Scientist: The target is a DUF3052 domain-containing protein from Flavobacteriaceae: MSKTTKKLKLQQYSDIYILNKPESFDDTFKDISYSESIVTTSCVECALVFSQTKDEFINQMLTLFPRLLDHSVVWVFYPNDTSISEISKLHIELDWDFLGDYRLKPTKLIAIDNTWNAMKIKKIHV

The starting antibody Fv, numbered sequentially along each chain, is: VH: QVQLVQSGAEVKKPGASVKVSCKASGYTFTDLAINWVRQATGQGLEWMGVMIPKIGHTGYAQKFQGRVTMTRNTSISTAYMELSSLRSEDTAVYYCARKLDDDDYDDSNALDVWGQGTTVTVSS VL: QSVLTQPPSVSAAPGQKVTISCSGSSSNIGGYGVYWYQQLPGTAPKLLIYSNNKRPSGIPDRFSGSKSGTSATLGITGLQTGDEADYYCGTSDVRRFMAIVFGGGTKLTVL

Predicted complex (target, then binder):
């Protein structure tokens, strides 16, 4: 089991969804079972979402949000290079305010490697 | 033994800059964020910003944006905070502190190891 | 003005119990874990409590924490003269996740 899989505690979930995964992560998740599409599912407990732009992230959240449960976890994977990642730039500015518009909150940041970060996001309960 | 050791006290004139160092030992420096917090005499704690040693990214409190720069040298496990355009109000003890190393809990920016503090005096 | 509100001072006799409150909002305490620091005179802050109610190694169990809604509480039982210090709460805010928001501090006097 990879260091990343252990660090994200993915072994506790039976159904994992990984969206927009780059090929560089093929080996990282090879020893877990996951789906690459949420189209045919009504409930998502755990999703990993690869995004570089704020608009890309928002579009992915619009399809994912109706499927999230109160205890669901979303990990946003993004490059740490600010020239190609708006999400990394938002991390630098500490301004995640746009997540509140979608009833989501950031809860944890993990450095995956020298190139990638992952931000844990959970639902805000009203 | 996990430890953060800061540079010595500084006396500065208004308009000058100060650069405080913070050397880490006893853990992998690049694994955990370094925060800077200051405290004026008889006052509370004031968060200044955070620096991510692995990538060098920073986030600053709005009050200090434009005057503060936080950097690091990973080869010597040292973080730096530089504050420019000093005023008498900047007289304080400046602390570096690392983010808690705990994978089990979400949403915690708790600071478990603190440097000894660096007194910066800005006298007119 | 601190974003988190603490009483400026509390006092009690040795052996007694005190509580120190920390009031915030839904965007900070209501959404994120709360941590507490002890600052003895002339020293750096020391982490007592994190994630609302967890103690780091070496912190005795007479220090406890809790959270309800937008308020948090530090409890100290079996007060000792060495507990005389300033106590600060802290947390995150949903708008600036990696920023730390501190309370104004509470001076504990042990009579």
């Amino acid at each position: 089991m990879s260091k990343t899989t252990k660090k994200l505690k993915l072994q506790q979930y039976s159904d994992i969804y990984i969206l927009n995964k780059p090929e560089s992560f093929d080996d990282t998740f090879k020893d877990i079972s996951y789906s690459e599409s949420i189209v045919t599912t009504s409930c998502v407990e755990c999703a990993l979402v690869f995004s570089q732009t704020k608009d890309e992230f928002i579009n992915q959240m619009l399809t994912l949000f109706p499927r999230l449960l109160d205890h669901s976890v979303v990990w946003v994977f993004y490059p740490n290079d600010t020239s190609i990642s708006e999400i990394s730039k938002l991390h630098i500015e500490l301004d995640w305010d746009f997540l509140g518009d979608y009833r989501l909150k950031p809860t944890k940041l993990i450095a995956i490697d020298n190139t990638w970060n992952a931000m844990k996001i959970k639902k805000i309960h009203v | 033994q996990v430890q953060l050791v800061q540079s010595g006290a500084e006396v500065k004139k208004p308009g000058a800059s100060v650069k405080v160092s913070c050397k880490a030992s006893g853990y992998t420096f690049t694994d955990l964020a370094i925060n800077w917090v200051r405290q004026a005499t008889g006052q509370g704690l004031e968060w200044m910003g955070v620096m991510i040693p692995k990538i060098g990214h920073t986030g600053y409190a709005q009050k200090f944006q434009g005057r503060v720069t936080m950097t690091r040298n990973t080869s010597i496990s040292t973080a730096y905070m530089e504050l420019s355009s000093l005023r008498s109000e900047d007289t304080a003890v400046y602390y570096c502190a690392r983010k808690l190393d705990d994978d089990d809990y979400d949403d915690s920016n708790a600071l478990d190891v603190w440097g000894q503090g660096t007194t910066v005096t800005v006298s007119s | 003005q601190s974003v988190l509100t603490q009483p400026p001072s509390v006092s009690a006799a040795p052996g007694q119990k005190v509580t120190i409150s920390c009031s915030g909002s839904s965007s900070n305490i209501g959404g994120y874990g709360v941590y507490w620091y002890q600052q003895l005179p002339g020293t750096a802050p020391k982490l007592l409590i994190y994630s609302n109610n967890k103690r780091p190694s070496g912190i005795p169990d007479r220090f406890s924490g809790s959270k309800s809604g937008t308020s948090a509480t530090l409890g100290i039982t079996g007060l000792q003269t060495g507990d005389e210090a300033d106590y600060y709460c802290g947390t995150s805010d949903v708008r600036r996740f990696m920023a730390i928001v501190f309370g104004g501090g509470t001076k504990l006097t042990v009579l």

Colleague: Every structure and binding effect here is computed from a model's assessment of the interface, not measured.

Scientist: What does VL Y32W do in the first round?

Colleague: VL Tyr32 hydrogen-bonds to the backbone of target Pro106. With tryptophan, predicted binding is weaker, so the start remains the baseline. No reliable pose emerges, but the larger ring, lacking a hydroxyl, probably cannot reproduce that bond.

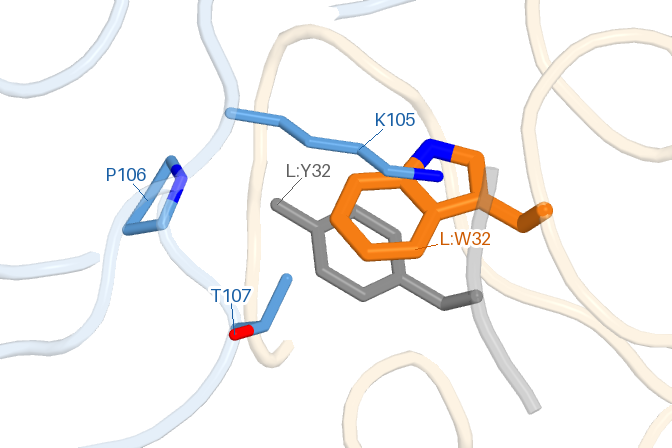
VL Y32W, with the old side chain gray, the new one orange, and target Lys105, Pro106 and Thr107 blue. These views use one predicted model apiece and draw its polar contacts as dashes; the description keeps to bonds found in a majority of the models.

Scientist: What about VH D106G and D107G with VL R96Q?

Colleague: VH Asp106 forms salt bridges with target Lys120 and Lys122, VH Asp107 bonds backbone to backbone with target Thr107, and VL Arg96 grazes target Glu93. The variant comes out far behind in the prediction, and its placement is uncertain. The glycines plausibly both remove charge pairing and loosen CDR-H3.

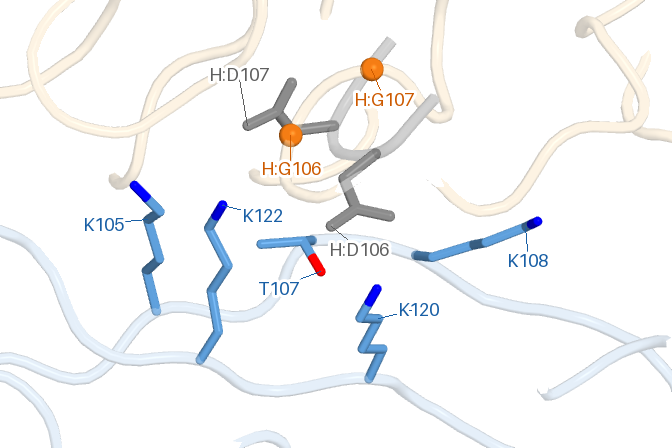
VH D106G and D107G near target Thr107, Lys120 and Lys122.

Scientist: And VH G59E with VL G31L?

Colleague: VH Gly59 only brushes target Ile92, while the VL Gly31 backbone hydrogen-bonds to target Lys105. Predicted binding is stronger, making this the baseline. VL Leu31 keeps the bond and adds packing against target Ile124, whereas VH Glu59 finds no consistent partner. The hydrophobic contact may help, but the pose also shifts, losing VL Arg95's salt bridge to target Asp97 among other changes, so the cause is uncertain.

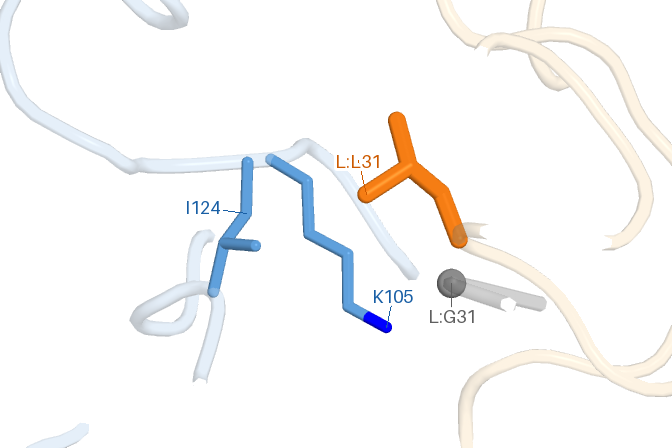
VL G31L beside target Lys105 and Ile124.

Scientist: How do VH E59Y and VL L31D compare?

Colleague: They replace that unengaged glutamate and the leucine resting on target Ile124. This pair falls behind in the prediction. VH Tyr59 reaches target Glu93 and Leu109, but VL Asp31 retains only the backbone bond. A carboxylate is probably a poor neighbour for isoleucine.

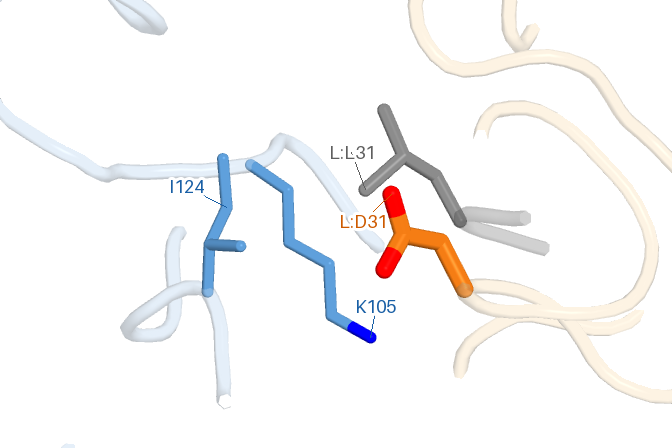
VL L31D beside target Lys105 and Ile124.

Scientist: What happens with VL V94F and A99P?

Colleague: VL Val94 lightly touches target Trp96 and Pro106, and VL Ala99 has no lasting contact. Predicted binding is much weaker, with no dependable pose. The bulky ring might crowd the interface, or proline might distort CDR-L3.

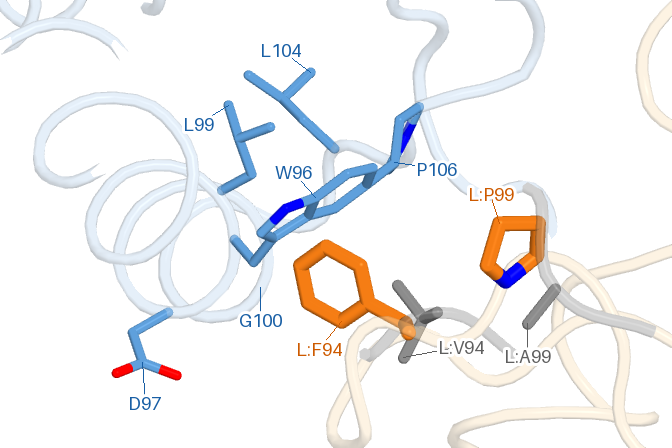
VL V94F and A99P near target Trp96, Asp97 and Pro106.

Scientist: What about VH I55N alone?

Colleague: VH Ile55 lies against target Ala111 and Asn114. The mutation comes out far ahead in the prediction and joins the baseline. VH Asn55 still touches target Asn114, and now hydrogen-bonds to the target's Asn117 and Asp113 backbone, while its own backbone bonds to target Asn80. This polar site apparently suits a small amide, which can donate and accept hydrogen bonds as a hydrocarbon side chain cannot.

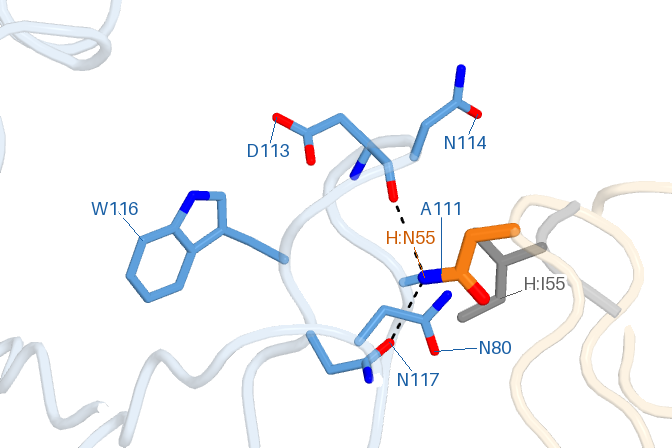
VH I55N among target Asn80, Asp113, Asn114 and Asn117.

Scientist: And VH K54W with N55Q?

Colleague: VH Lys54 rests on target Ala111, near the like charge of target Lys7, and VH Asn55 holds the network just described. Predicted binding is far weaker. VH Trp54 contacts target Ala111 and Asp113, but VH Gln55 keeps only the bond to target Asn117. Glutamine's extra carbon likely misplaces the amide, though tryptophan may share the blame.

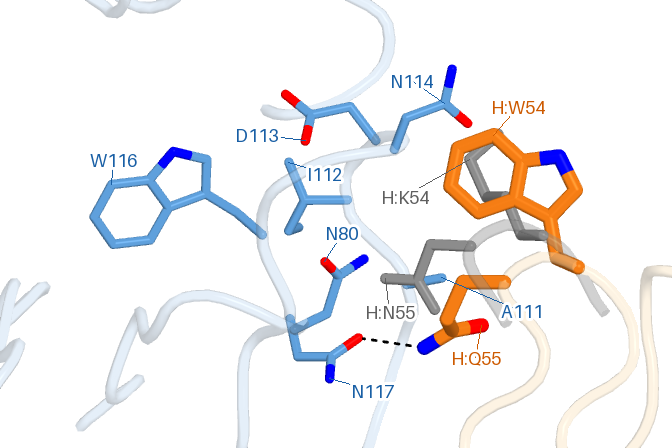
VH N55Q and K54W near target Asn80, Ala111, Asp113 and Asn117.

Scientist: How does a round with VH D106S and D107T go?

Colleague: In the baseline, both aspartates touch target Thr107, and they form salt bridges with target Lys120 and Lys105, respectively. The variant comes out behind in the prediction. Neither replacement holds a steady contact, suggesting that polarity without negative charge is insufficient beside these lysines.

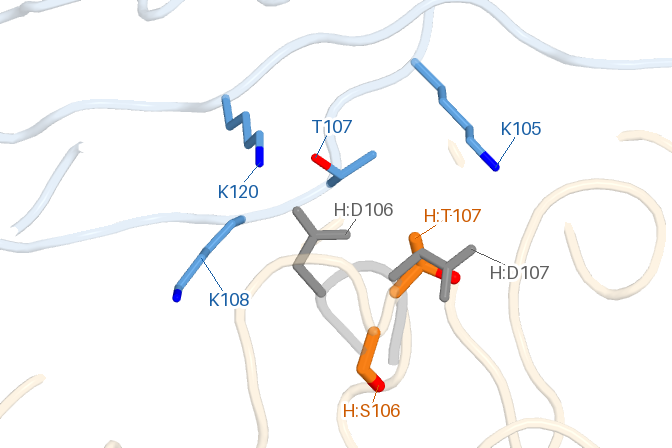
VH D106S and D107T near target Lys105, Thr107 and Lys120.

Scientist: What of VH D103P with VL Y32K?

Colleague: VH Asp103 pairs with target Lys108, and VL Tyr32 lies against target Lys105 while bonding to the target's Pro106 backbone. Predicted binding weakens sharply, and the complex cannot be placed reliably. Removing an acid and adding a lysine probably both work against this positive surface, and proline may also strain its loop.

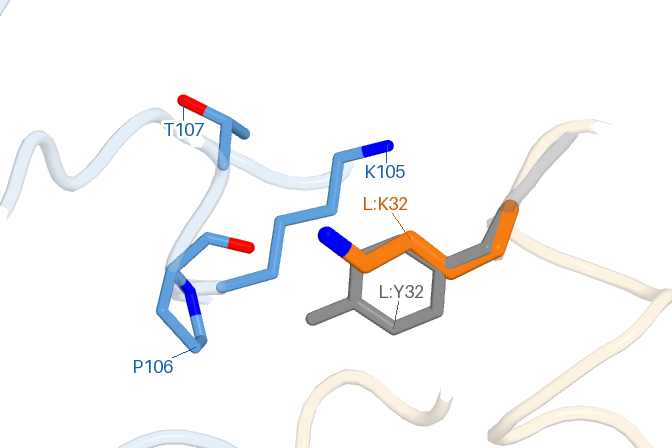
VL Y32K laid onto the earlier design's pose, beside target Lys105, Pro106 and Thr107.

Scientist: And VH G56N with VL M98P?

Colleague: VH Gly56 skims target Thr82, and VL Met98 sits against target Leu109. The prediction is about level, so the baseline stays. VH Asn56 has no stable partner and VL Pro98 hardly reaches target Leu109. New packing elsewhere, including VH Ile52 against target Ile110, may compensate.

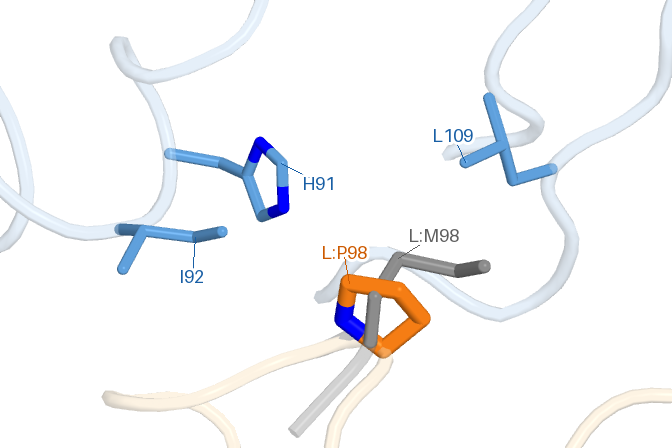
VL M98P near target His91, Ile92 and Leu109.

Scientist: What do VH D103Q and VL L31Y do?

Colleague: VH Asp103 has its salt bridge to target Lys108, and VL Leu31 contacts target Lys105 and Ile124. Predicted binding is weaker. VL Tyr31 preserves those contacts, while VH Gln103 loses the bridge and bonds through its backbone to target Lys9. The lost charge may matter, but VH Asp106 picks up target Lys108, so the contacts don't fully explain the result.

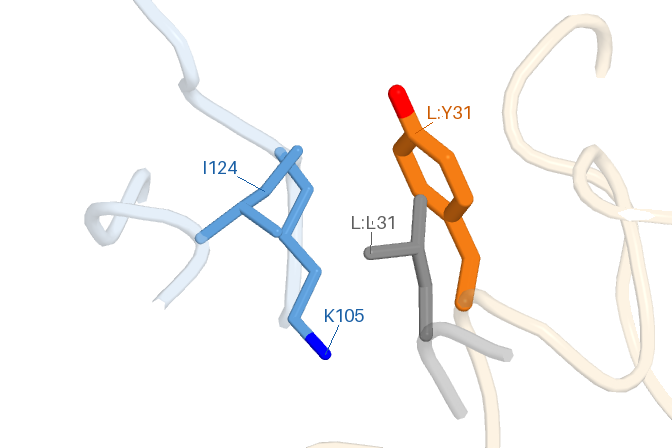
VL L31Y beside target Lys105 and Ile124.

Scientist: How about VH I52M and E59G with VL F97Y?

Colleague: VH Ile52 touches target Leu109, VH Glu59 by now hydrogen-bonds to target His91, and VL Phe97 lies along target Pro106, Thr107 and Lys108. The combination comes out ahead in the prediction and becomes the baseline. VH Met52 spreads across target Leu109, Ile110 and Ala111, while VH Gly59 gives up the histidine bond. VL Tyr97 keeps the ring's packing, adds hydrogen bonds to the target backbone at Thr107 and Lys108, and pairs its own backbone with that of target Glu93. Methionine's flexible reach and tyrosine's hydroxyl are plausible contributors, though neither is isolated.

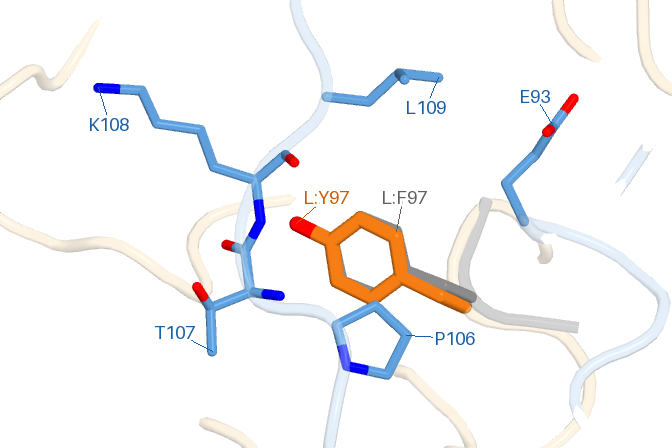
VL F97Y near target Glu93, Pro106, Thr107 and Lys108.

Scientist: What follows from VH H57Q with VL V94A and R95M?

Colleague: VH His57 nestles among target Asn80, Asp81, Glu93 and Asn117, hydrogen-bonding to both acids. VL Val94 touches target Lys105, and VL Arg95 shares a backbone bond with target Trp96. Predicted binding is weaker. VH Gln57 keeps just a bond to target Asp81, VL Ala94 makes only glancing contact, and VL Met95 leans on target Asp97. Losing the histidine's network is a likely cost, although the VL mutations shed contacts too.

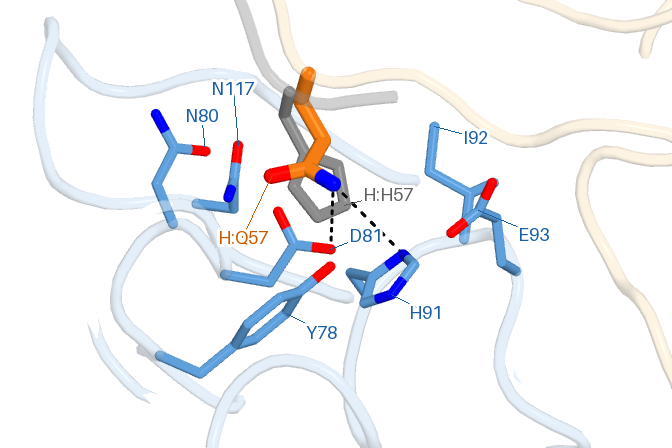
VH H57Q among target Asn80, Asp81, Glu93 and Asn117.

Scientist: And VH T58I with VL L31I?

Colleague: VH Thr58 hydrogen-bonds to target Asp81, and VL Leu31 still meets target Lys105 and Ile124. Predicted binding is essentially unchanged, and neither mutation is kept. VL Ile31 reproduces leucine's contacts while VH Ile58 disengages, so the threonine's bonds may be dispensable, or their loss offset.

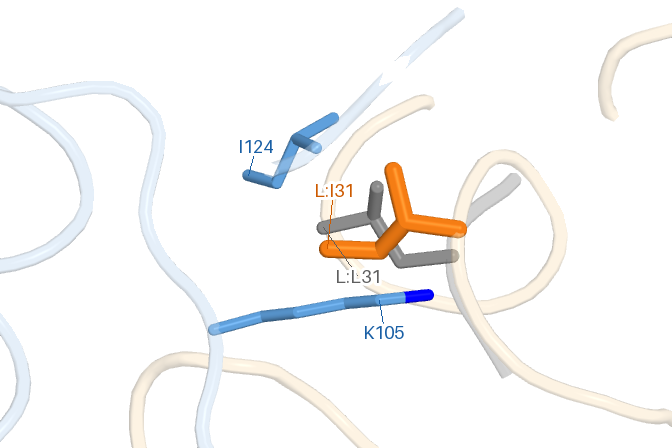
VL L31I beside target Lys105 and Ile124.

Scientist: What about VH M52I, K54E and H57Q?

Colleague: VH Met52 spans target Leu109 to Ala111, VH Lys54 touches that alanine, and VH His57 bonds to target Asp81 and Glu93. The variant lands behind in the prediction. VH Ile52 reaches only target Leu109, VH Glu54 still touches the alanine, and VH Gln57 contacts target Asn80 and Asn117 but neither acid. Reduced packing and lost bonds probably both count.

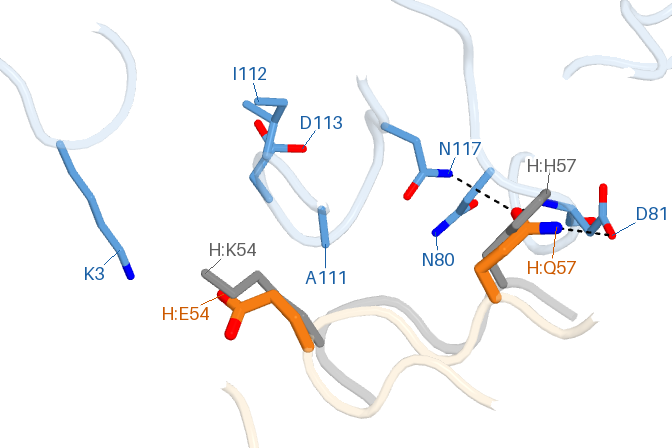
VH H57Q and K54E near target Asn80, Asp81, Ala111 and Asn117.

Scientist: Which design is best overall?

Colleague: The round twelve baseline, carrying VH I52M and I55N with VL G31L and F97Y, is far ahead of the start in the prediction, with a confidently modelled interface: VH: QVQLVQSGAEVKKPGASVKVSCKASGYTFTDLAINWVRQATGQGLEWMGVMMPKNGHTGYAQKFQGRVTMTRNTSISTAYMELSSLRSEDTAVYYCARKLDDDDYDDSNALDVWGQGTTVTVSS VL: QSVLTQPPSVSAAPGQKVTISCSGSSSNIGLYGVYWYQQLPGTAPKLLIYSNNKRPSGIPDRFSGSKSGTSATLGITGLQTGDEADYYCGTSDVRRYMAIVFGGGTKLTVL

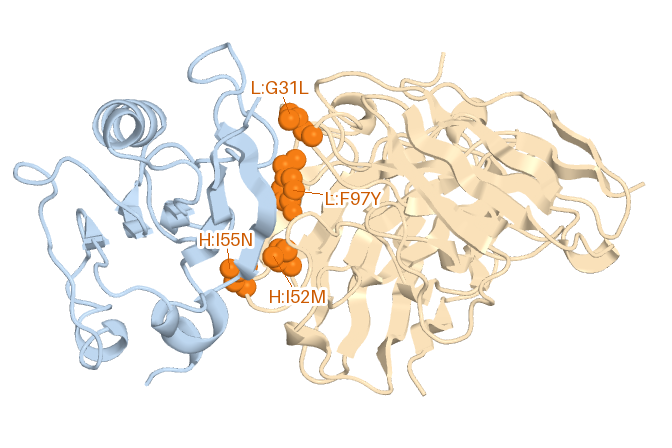
The final complex, with the target pale blue, the binder pale orange and side chains differing from the start as orange spheres.

Scientist: So what does this target want from a binder?

Colleague: The predictions most clearly favor asparagine at VH 55, bonding around target Asp113 and Asn117, and they prefer tyrosine to tryptophan at VL 32. Evidence from combined mutations points to acids at VH 103, 106 and 107 facing the target's lysines, histidine at VH 57 between target Asp81 and Glu93, and methionine at VH 52 and tyrosine at VL 97 along the target strand from Pro106 to Ala111. Leucine or isoleucine at VL 31 appears to suit target Ile124.

The predictions disfavor variants that neutralize those CDR-H3 acids, lengthen the VH 55 amide, put aspartate at VL 31 or lysine at VL 32, or combine bulk at VL 94 with proline at VL 99.